# Substitutions in a minibinder against serine/threonine-protein kinase 1

The starting design is a 64-residue minibinder that lays its fourth strand alongside a strand of its target, serine/threonine-protein kinase 1 from Rhabditida. Nothing here is measured experimentally; structures and binding effects alike are computational predictions.

Target sequence: MRSNVSAWAIVEEHKVPLEIALLYHCRAIKGVVSMLDWFERPDGYIIVMERPKPACDLFDFISDRGALDEPVARALFKQIVLTTIGCARKRVVHRDIKDENIIIDTTTGKLKLIDFGSGAFLDPAKPKFVDFEAYID

Starting binder sequence: MRRRRIPSAELVLTGGGIKIYVDEEDAVDISDAIDIIVALSVGPETTLFVRINDEDYTLKYRKL

Modelled complex:
């Protein structure tokens, strides 16, 4: 049966970079940057994404403040874990989670994972140890 | 690597992105931003930060 979620079918009917497919599967996950649109060109693709405001990446956030209090670090880490679990439920793994690939809304403290360019779909037939590397912090 | 806000009249590359601020009075939309990122592209992947009507967007152009 074909899904009536036409945006999903249209993306899957077109050859797109894996990153677009990964972002598309994760559109509803709050801890993931939202892909708003994408465009084909003869020589490549363009991805349009939201950018939280005010925001900076987590690397800059930590650099500006030095080492984080343990409670703050724990709260941020919890968000990252919950987001990766959400992605895994969509069969998506990011594989490049680091402070440079996480944006923090400095007003709310909410995190969004960016740059799925190294990501992959989980294959149920693959060994667990391959998926293990995709969940490192 | 730090990214700094770029004044609307100047482009300064810091930390791997270009940020362009466009007043709400300008006729800039996503199509214009696409033309800009394509024009600025020099490698396999280019990122452009754009503000349109007080909303911020990230565009990524990936060459295949």
């Amino acid at each position: 049966m074909r899904s009536n979620v036409s945006a999903w079918a249209i993306v899957e009917e077109h050859k797109v970079p894996l990153e677009i497919a990964l972002l598309y599967h994760c559109r509803a996950i709050k801890g993931v940057v939202s892909m708003l649109d994408w465009f084909e060109r003869p020589d490549g693709y363009i991805i349009v994404m939201e950018r939280p405001k005010p925001a900076c990446d987590l690397f800059d956030f930590i650099s500006d403040r030095g080492a984080l209090d343990e409670p703050v670090a724990r709260a941020l880490f919890k968000q990252i874990v919950l987001t990766t679990i959400g992605c895994a439920r969509k069969r998506v793994v990011h594989r490049d989670i680091k402070d440079e690939n996480i944006i923090i809304d400095t007003t709310t403290g909410k995190l969004k994972l960016i740059d799925f360019g190294s990501g992959a779909f989980l294959d149920p037939a693959k060994p667990k140890f391959v998926d293990f590397e995709a969940y490192i912090d | 690597m730090r990214r700094r806000r770029i004044p609307s009249a100047e482009l300064v590359l810091t930390g791997g992105g270009i940020k362009i601020y466009v007043d709400e009075e300008d006729a800039v939309d996503i199509s214009d931003a696409i033309d800009i990122i394509v024009a600025l592209s020099v490698g396999p992947e280019t990122t452009l930060f754009v503000r349109i009507n007080d909303e911020d967007y990230t565009l990524k152009y990936r060459k295949l």

Binder Asp56, Thr58, Lys60, Arg62 and Leu64 form backbone hydrogen bonds with target Arg51, Met49, Ile47, Tyr45 and Asp43, respectively. Between them, binder Tyr57 rests on target Leu36, Leu59 on target Val48, and Tyr61 against target Arg41, Gly44 and Ile46. The binder's helix adds Ile34, which covers target Phe39 and Ile46, and Val38, which meets target Arg41.

## Variant 1: Ile34Tyr + Glu45Lys + Tyr61Leu

With Ile34Tyr + Glu45Lys + Tyr61Leu, the predicted association with the target deteriorates sharply. The variant cannot be placed reliably, so only the old contacts offer clues. Leucine cannot make the side-chain hydrogen bonds that binder Tyr61 offers target Arg41 and Asp43, and a tyrosine at binder position 34 may crowd target Phe39 and Ile46. Binder Glu45 has no lasting contact to lose. The starting design stays.

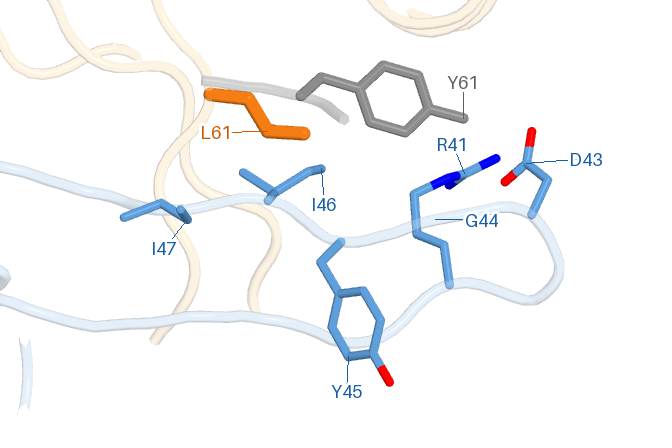
Tyr61Leu laid onto the earlier pose, with the old side chain in gray, the new one in orange, and target residues including Arg41, Asp43 and Ile46 in blue. Only one of the repeated predictions is pictured each time, with dashes for its possible hydrogen bonds; the description keeps to bonds found in a majority of the models.

## Variant 2: Gly15Arg + Gly17Arg + Lys60Ala

If Gly15Arg + Gly17Arg + Lys60Ala is introduced, the computed verdict for binding is improvement. Neither glycine engages the target, whereas binder Arg15 forms salt bridges with target Asp57, Asp60 and Glu100, and binder Arg17 with target Asp115. Binder Ala60 gives up the lysine's bridges to target Glu19 and Asp115 but keeps the backbone bond to Ile47. The new charge pairs may outweigh that loss, though no substitution is tested alone. All three carry forward.

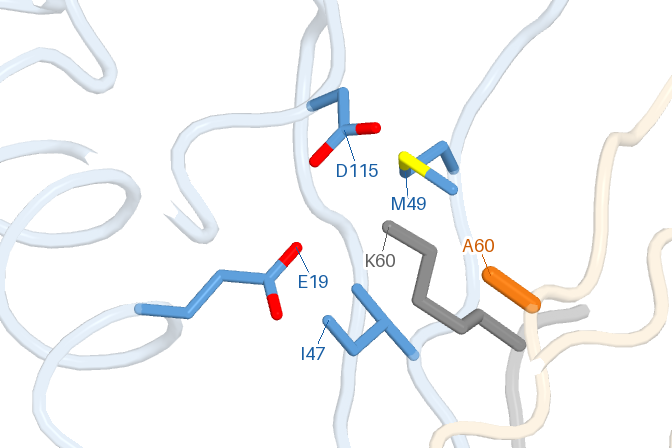
Lys60Ala beside target Glu19, Ile47, Met49 and Asp115.

## Variant 3: Arg5Leu + Val42Thr + Phe49Glu

Once Arg5Leu + Val42Thr + Phe49Glu is made, the binder is expected to grip the target more tightly than the best design so far does. Binder Glu49 lies against target Arg51, as the phenylalanine does, and adds a salt bridge, a plausible source of the gain. Binder positions 5 and 42 make no persistent contact before or after. Elsewhere, binder Ile18 settles onto target Phe39, and binder Ile20 onto target Leu36 and Asp37, while binder Arg15 loses some of its partners. This becomes the best design so far.

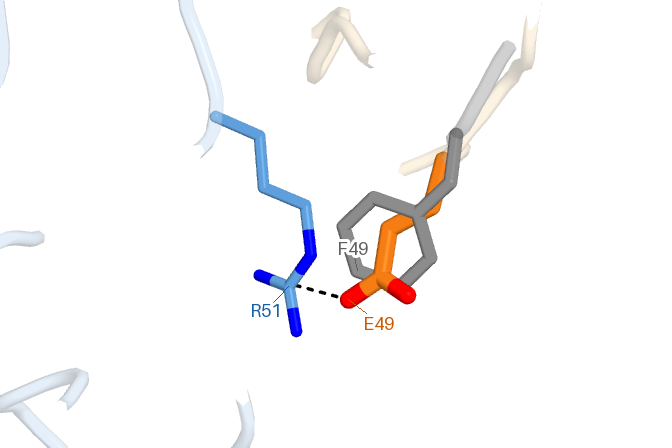
Phe49Glu beside target Arg51.

## Variant 4: Arg4Tyr + Pro7Glu + Leu48Gln

With Arg4Tyr + Pro7Glu + Leu48Gln, the modelled association deteriorates greatly, and no trustworthy pose emerges. Of the original binder residues, only Pro7 even grazes the target, at His14, so the contacts do not explain the loss. Removing a rigid proline or a hydrophobic strand residue might unsettle the binder itself. Nothing is retained.

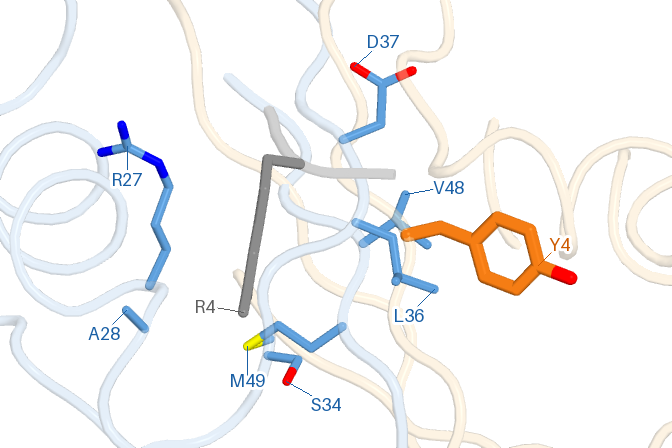
Arg4Tyr laid onto the earlier pose, with target residues including Arg27, Leu36 and Asp37.

## Variant 5: Glu10Thr + Thr14Glu + Ala27Asn

If Glu10Thr + Thr14Glu + Ala27Asn is introduced, the prediction is impaired binding. None of these binder positions holds the target before or after. Binder Arg15 and Arg17 find new acidic partners, but Ile18 and Ile20 lose their contacts with target Phe39, Leu36 and Asp37, which suggests an indirect effect. Variant 3 remains the best design so far.

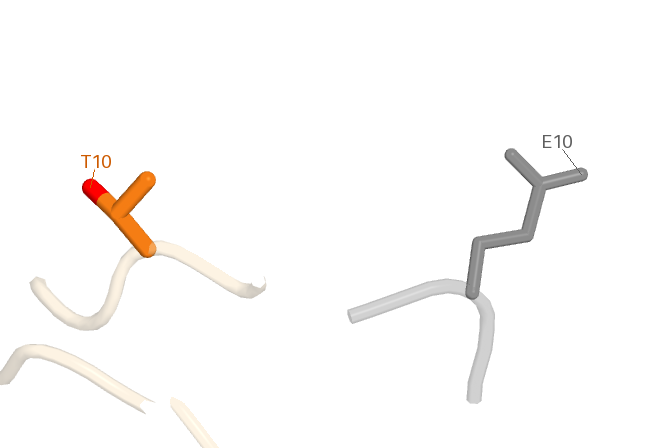
Glu10Thr, with the old binder laid onto the new pose and no target residue near enough to draw.

## Variant 6: Arg4Tyr + Glu10Thr + Leu13Arg

Once Arg4Tyr + Glu10Thr + Leu13Arg is made, the binder is predicted to hold more loosely than the best design so far. Again, neither the old nor the new side chains have a stable target partner. The pose moves: binder Arg15 regains target Asp57 and Asp60, while the packing by binder Ile18 and Ile20 is lost. Those salt bridges appear to be poor compensation, and the variant is dropped.

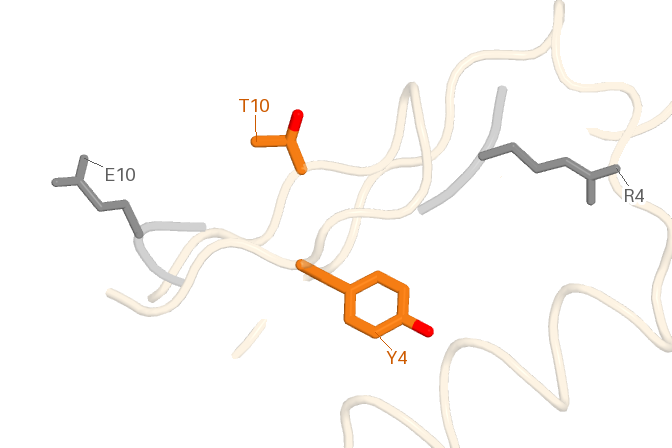
Arg4Tyr + Glu10Thr, with the old binder laid onto the new pose and no target residue within drawing range.

## Variant 7: Ser8Asn + Thr14Glu + Ile37Leu

With Ser8Asn + Thr14Glu + Ile37Leu, the computed association weakens markedly. Binder Ser8 leans on target Phe39, whereas Asn8 does not, and binder Ile20 and Ile30 also leave that ring. Binder Leu37 meets target Ile46 more fully than the isoleucine does, and position 14 stays out of contact. Uncovering target Phe39 may cost more than the new packing returns. Variant 3 stands.

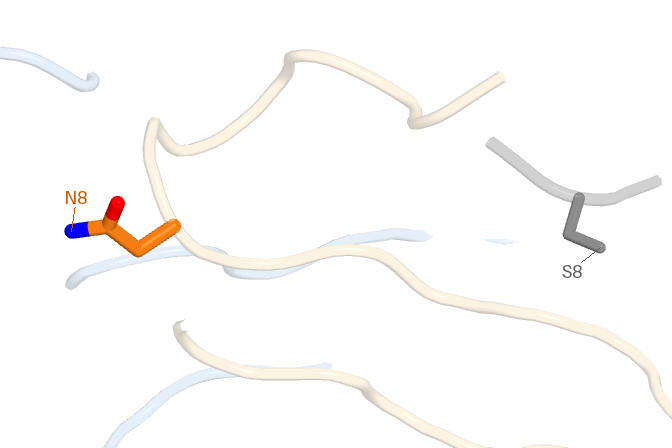
Ser8Asn, with the old binder laid onto the new pose and no target residue close enough to show.

## Variant 8: Arg4Tyr + Pro7Gly + Tyr61Leu

If Arg4Tyr + Pro7Gly + Tyr61Leu is introduced, the predicted verdict is severe impairment. Binder Tyr61 hydrogen-bonds to target Arg41 and Asp43 and nestles against Gly44, Tyr45 and Ile46; leucine keeps only Ile46. Binder Gly7 loses the proline's faint touch on target His14, position 4 stays unengaged, and the pose changes. Losing the tyrosine's ring and hydroxyl probably contributes, though a more flexible loop could too. The substitutions are discarded.

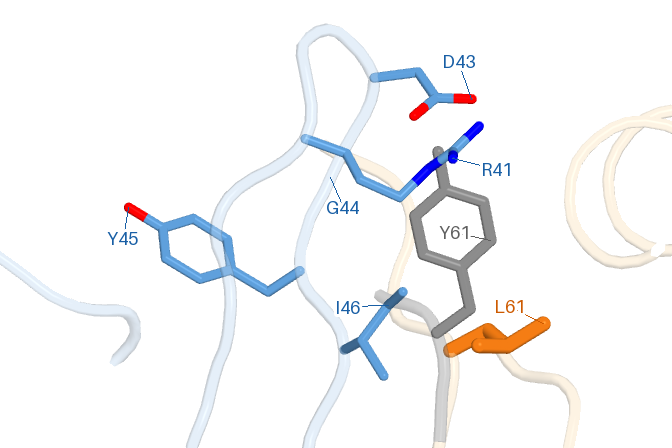
Tyr61Leu among target Arg41, Asp43, Gly44, Tyr45 and Ile46.

## Variant 9: Leu5Phe + Val38Gln + Tyr61Gln

Once Leu5Phe + Val38Gln + Tyr61Gln is made, the modelled grip is far looser than that of the best design so far. Binder Gln61, like leucine, retains only target Ile46, suggesting that polarity alone cannot replace tyrosine. Binder Gln38 trades valine's packing against target Arg41 for a hydrogen bond and reaches Ile46, while binder Phe5 finds no partner. The binder repositions, losing its Ile18 and Ile20 packing. Variant 3 is kept.

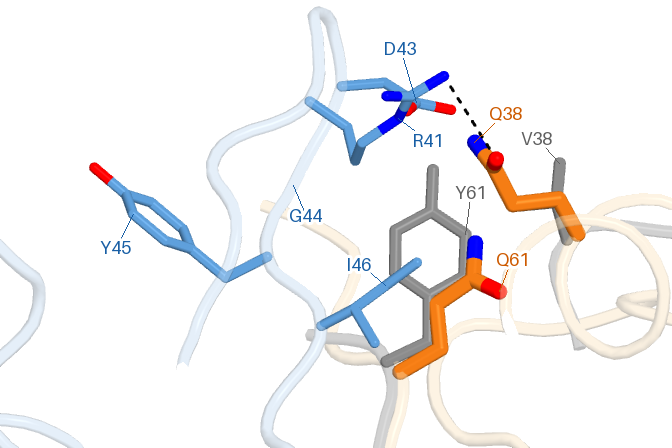
Tyr61Gln + Val38Gln with target residues including Arg41, Asp43 and Ile46.

## Variant 10: Leu59Ile + Ala60Ile + Arg62Ser

With Leu59Ile + Ala60Ile + Arg62Ser, the association is predicted to deteriorate steeply. The backbone bonds to target Ile47 and Tyr45 survive, but binder Ile59 only brushes target Ile46 and Val48, where leucine sits firmly. Binder Ser62 loses the arginine's salt bridge to target Glu19, although it also removes a positive charge near target Arg2. The pose shifts, so strand pairing seems to need support from suitable side chains. None of these carries forward.

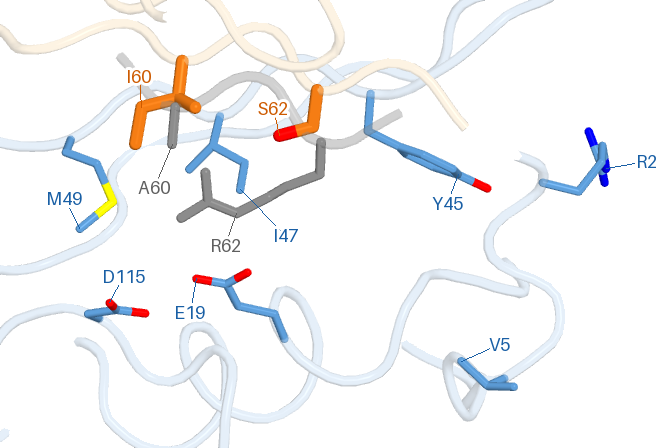
Arg62Ser + Ala60Ile with target residues including Arg2, Glu19, Tyr45 and Ile47.

## Variant 11: Ala9Ile + Leu11Lys + Leu59Met

If Ala9Ile + Leu11Lys + Leu59Met is introduced, binding is expected to suffer. Binder Met59 keeps target Ile46 but misses Val48, another hint that leucine's shape suits this site. Binder Ile9 loses alanine's marginal contact with target Glu40, and position 11 remains unengaged. In the altered pose, binder Arg15 gains salt bridges as Ile18 and Ile20 lose packing. The best design so far is unchanged.

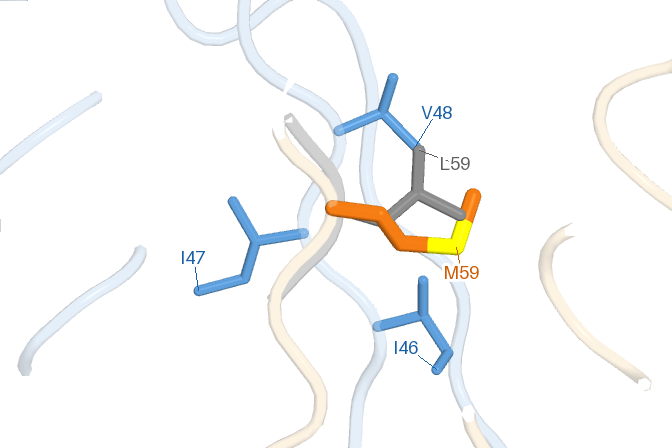
Leu59Met beside target Ile46, Ile47 and Val48.

## Variant 12: Glu45Arg + Thr58Leu + Arg62Lys

Once Glu45Arg + Thr58Leu + Arg62Lys is made, the computed grip is looser than that of the best design so far. Locally the changes look favorable. Binder Arg45 exchanges glutamate's salt bridge with target Arg2 for bridges to Glu19 and Asp115. Binder Leu58 adds target Ile114, and binder Lys62 keeps target Glu19 while reaching Pro17. These contacts do not explain the decline; the displaced pose, again without the Ile18 and Ile20 packing on the binder side, may. The variant is set aside.

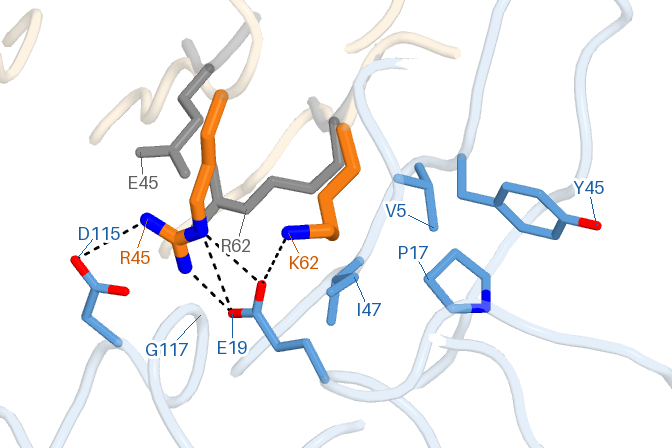
Arg62Lys + Glu45Arg with target residues including Pro17, Glu19, Tyr45 and Asp115.

## Variant 13: Arg4Trp + Ala9Ile + Ala60Trp

With Arg4Trp + Ala9Ile + Ala60Trp, the modelled association becomes much weaker. Binder Trp60 preserves the backbone bond to target Ile47 and spreads over Met49, Ile114 and Asp115, while binder Trp4 and Ile9 make no lasting contact. The binder moves, and its Ile18 and Ile20 packing goes. Bulk at position 60 may force that move, but the other substitutions cannot be excluded. Variant 3 stays.

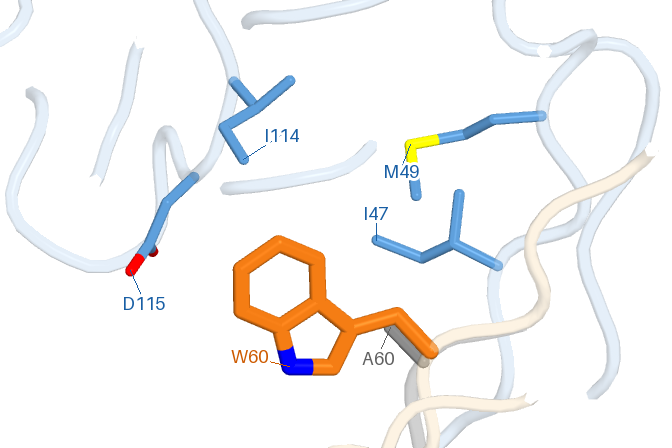
Ala60Trp beside target Ile47, Met49, Ile114 and Asp115.

## Variant 14: Leu5Arg + Pro7Ser + Glu49Phe

If Leu5Arg + Pro7Ser + Glu49Phe is introduced, the computed verdict is a large impairment. Binder Phe49 still lies against target Arg51 but cannot pair with its charge. Binder Ser7 loses the light contact with target His14, position 5 has no partner, and the pose changes. The result fits a preference for glutamate at position 49 without isolating it. Nothing is carried forward.

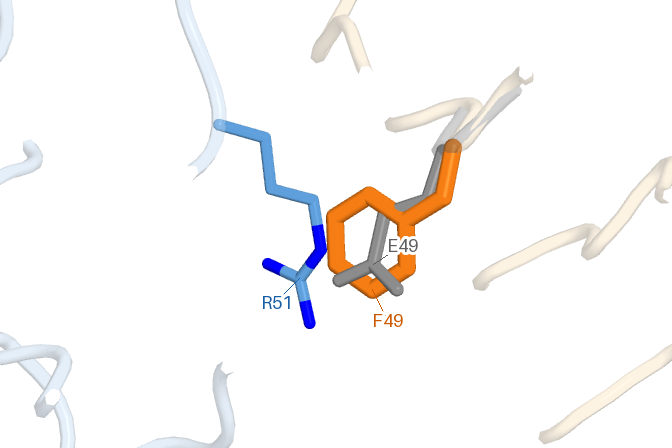
Glu49Phe beside target Arg51.

## Variant 15: Pro7Thr + Val12Ser + Glu49Trp

Once Pro7Thr + Val12Ser + Glu49Trp is made, the binder is expected to grip far more loosely than the best design so far. Binder Trp49 likewise touches target Arg51 without a salt bridge. The glancing contacts of binder Pro7 and Val12 with target His14 and Arg41 disappear, and the binder shifts. Because Pro7 and Glu49 again change together, their effects cannot be separated. Variant 3 holds its place.

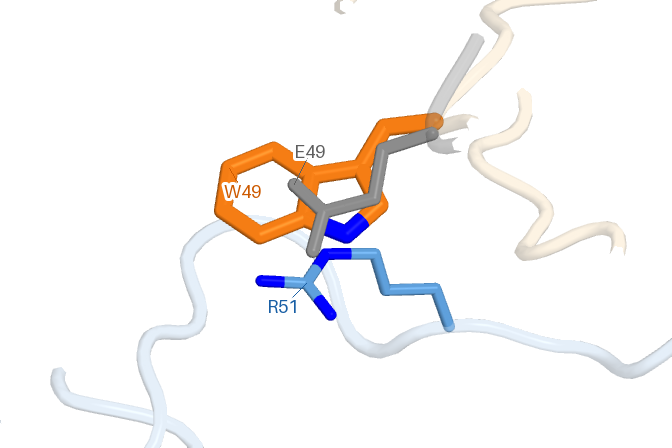
Glu49Trp beside target Arg51.

## Variant 16: Leu11Val + Thr14Glu + Glu24Asp

With Leu11Val + Thr14Glu + Glu24Asp, the predicted association improves. Binder Val11 sits against target Leu36 and Asp37, where leucine has no steady hold; positions 14 and 24 remain out of contact. Binder Arg3 gains salt bridges to target Glu12 and Asp37, although binder Ile20 leaves target Asp37 and Phe39, and binder Ile30 also leaves Phe39. The shorter valine may let this region settle closer, but it is not tested alone. All three substitutions are kept.

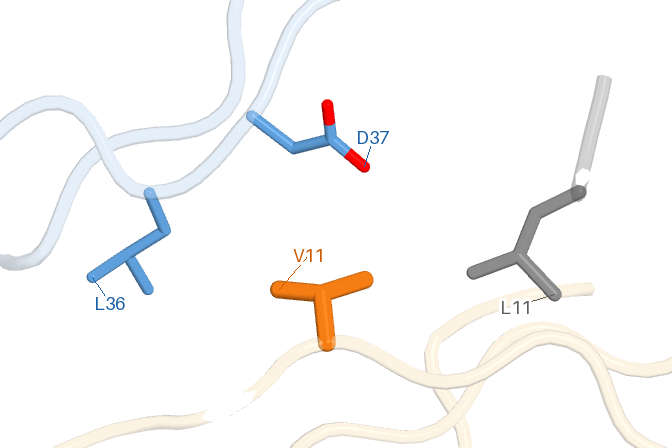
Leu11Val beside target Leu36 and Asp37, with the old binder laid onto the new pose.

## The resulting design

Variant 16 is the best overall, with a confidently modelled interface and far better predicted binding than the start. It carries Arg5Leu + Leu11Val + Thr14Glu + Gly15Arg + Gly17Arg + Glu24Asp + Val42Thr + Phe49Glu + Lys60Ala.

Final binder sequence: MRRRLIPSAEVVLERGRIKIYVDDEDAVDISDAIDIIVALSTGPETTLEVRINDEDYTLAYRKL

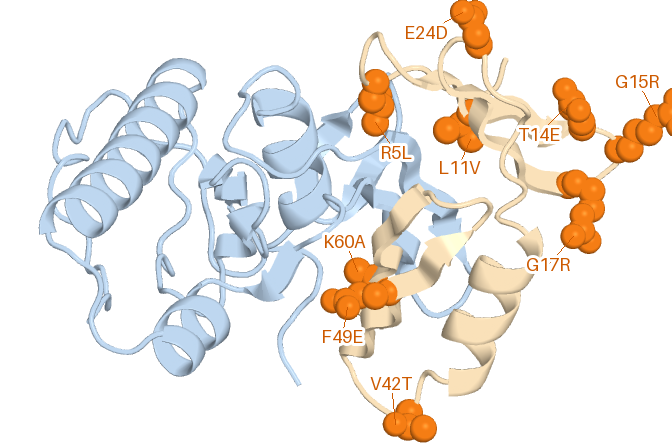
The whole final complex, with the target in pale blue, the binder in pale orange, and side chains that differ from the start as orange spheres.

## What this target wants from a binder

The predictions favor a binder strand paired with the target backbone from Asp43 to Arg51. Side-chain preferences are inferences, since substitutions always come in groups. Binder position 61 suits tyrosine, whose ring and hydroxyl combine packing with hydrogen bonds to target Arg41 and Asp43. Position 59 suits leucine against target Val48, position 60 does well with a small alanine, and position 62 with arginine facing target Glu19. Acidic binder residues at 49 and 54 complement target Arg51 and Lys53.

They also favor hydrophobic cover over target Leu36 and Phe39, supplied by binder Val11, Ile18, Ile20, Ile34 and Tyr57. In the final model the binder's N-terminal loop joins in: its Arg2 and Arg3 pair with target Asp37, and its Leu5 lies among target Tyr24, Met35, Leu36 and Trp38.

The predictions argue against replacing binder Tyr61 or Leu59, enlarging Ala60, or putting an aromatic residue at position 49. Every variant that changes binder Arg4 or Pro7 also fares worse, despite their scant contact. Extra salt bridges are an unreliable guide: binder Arg15 gains them in many variants predicted to bind less well, and neither it nor Arg17 features in the final interface. The favored designs keep the strand paired and the neighboring hydrophobic patch covered.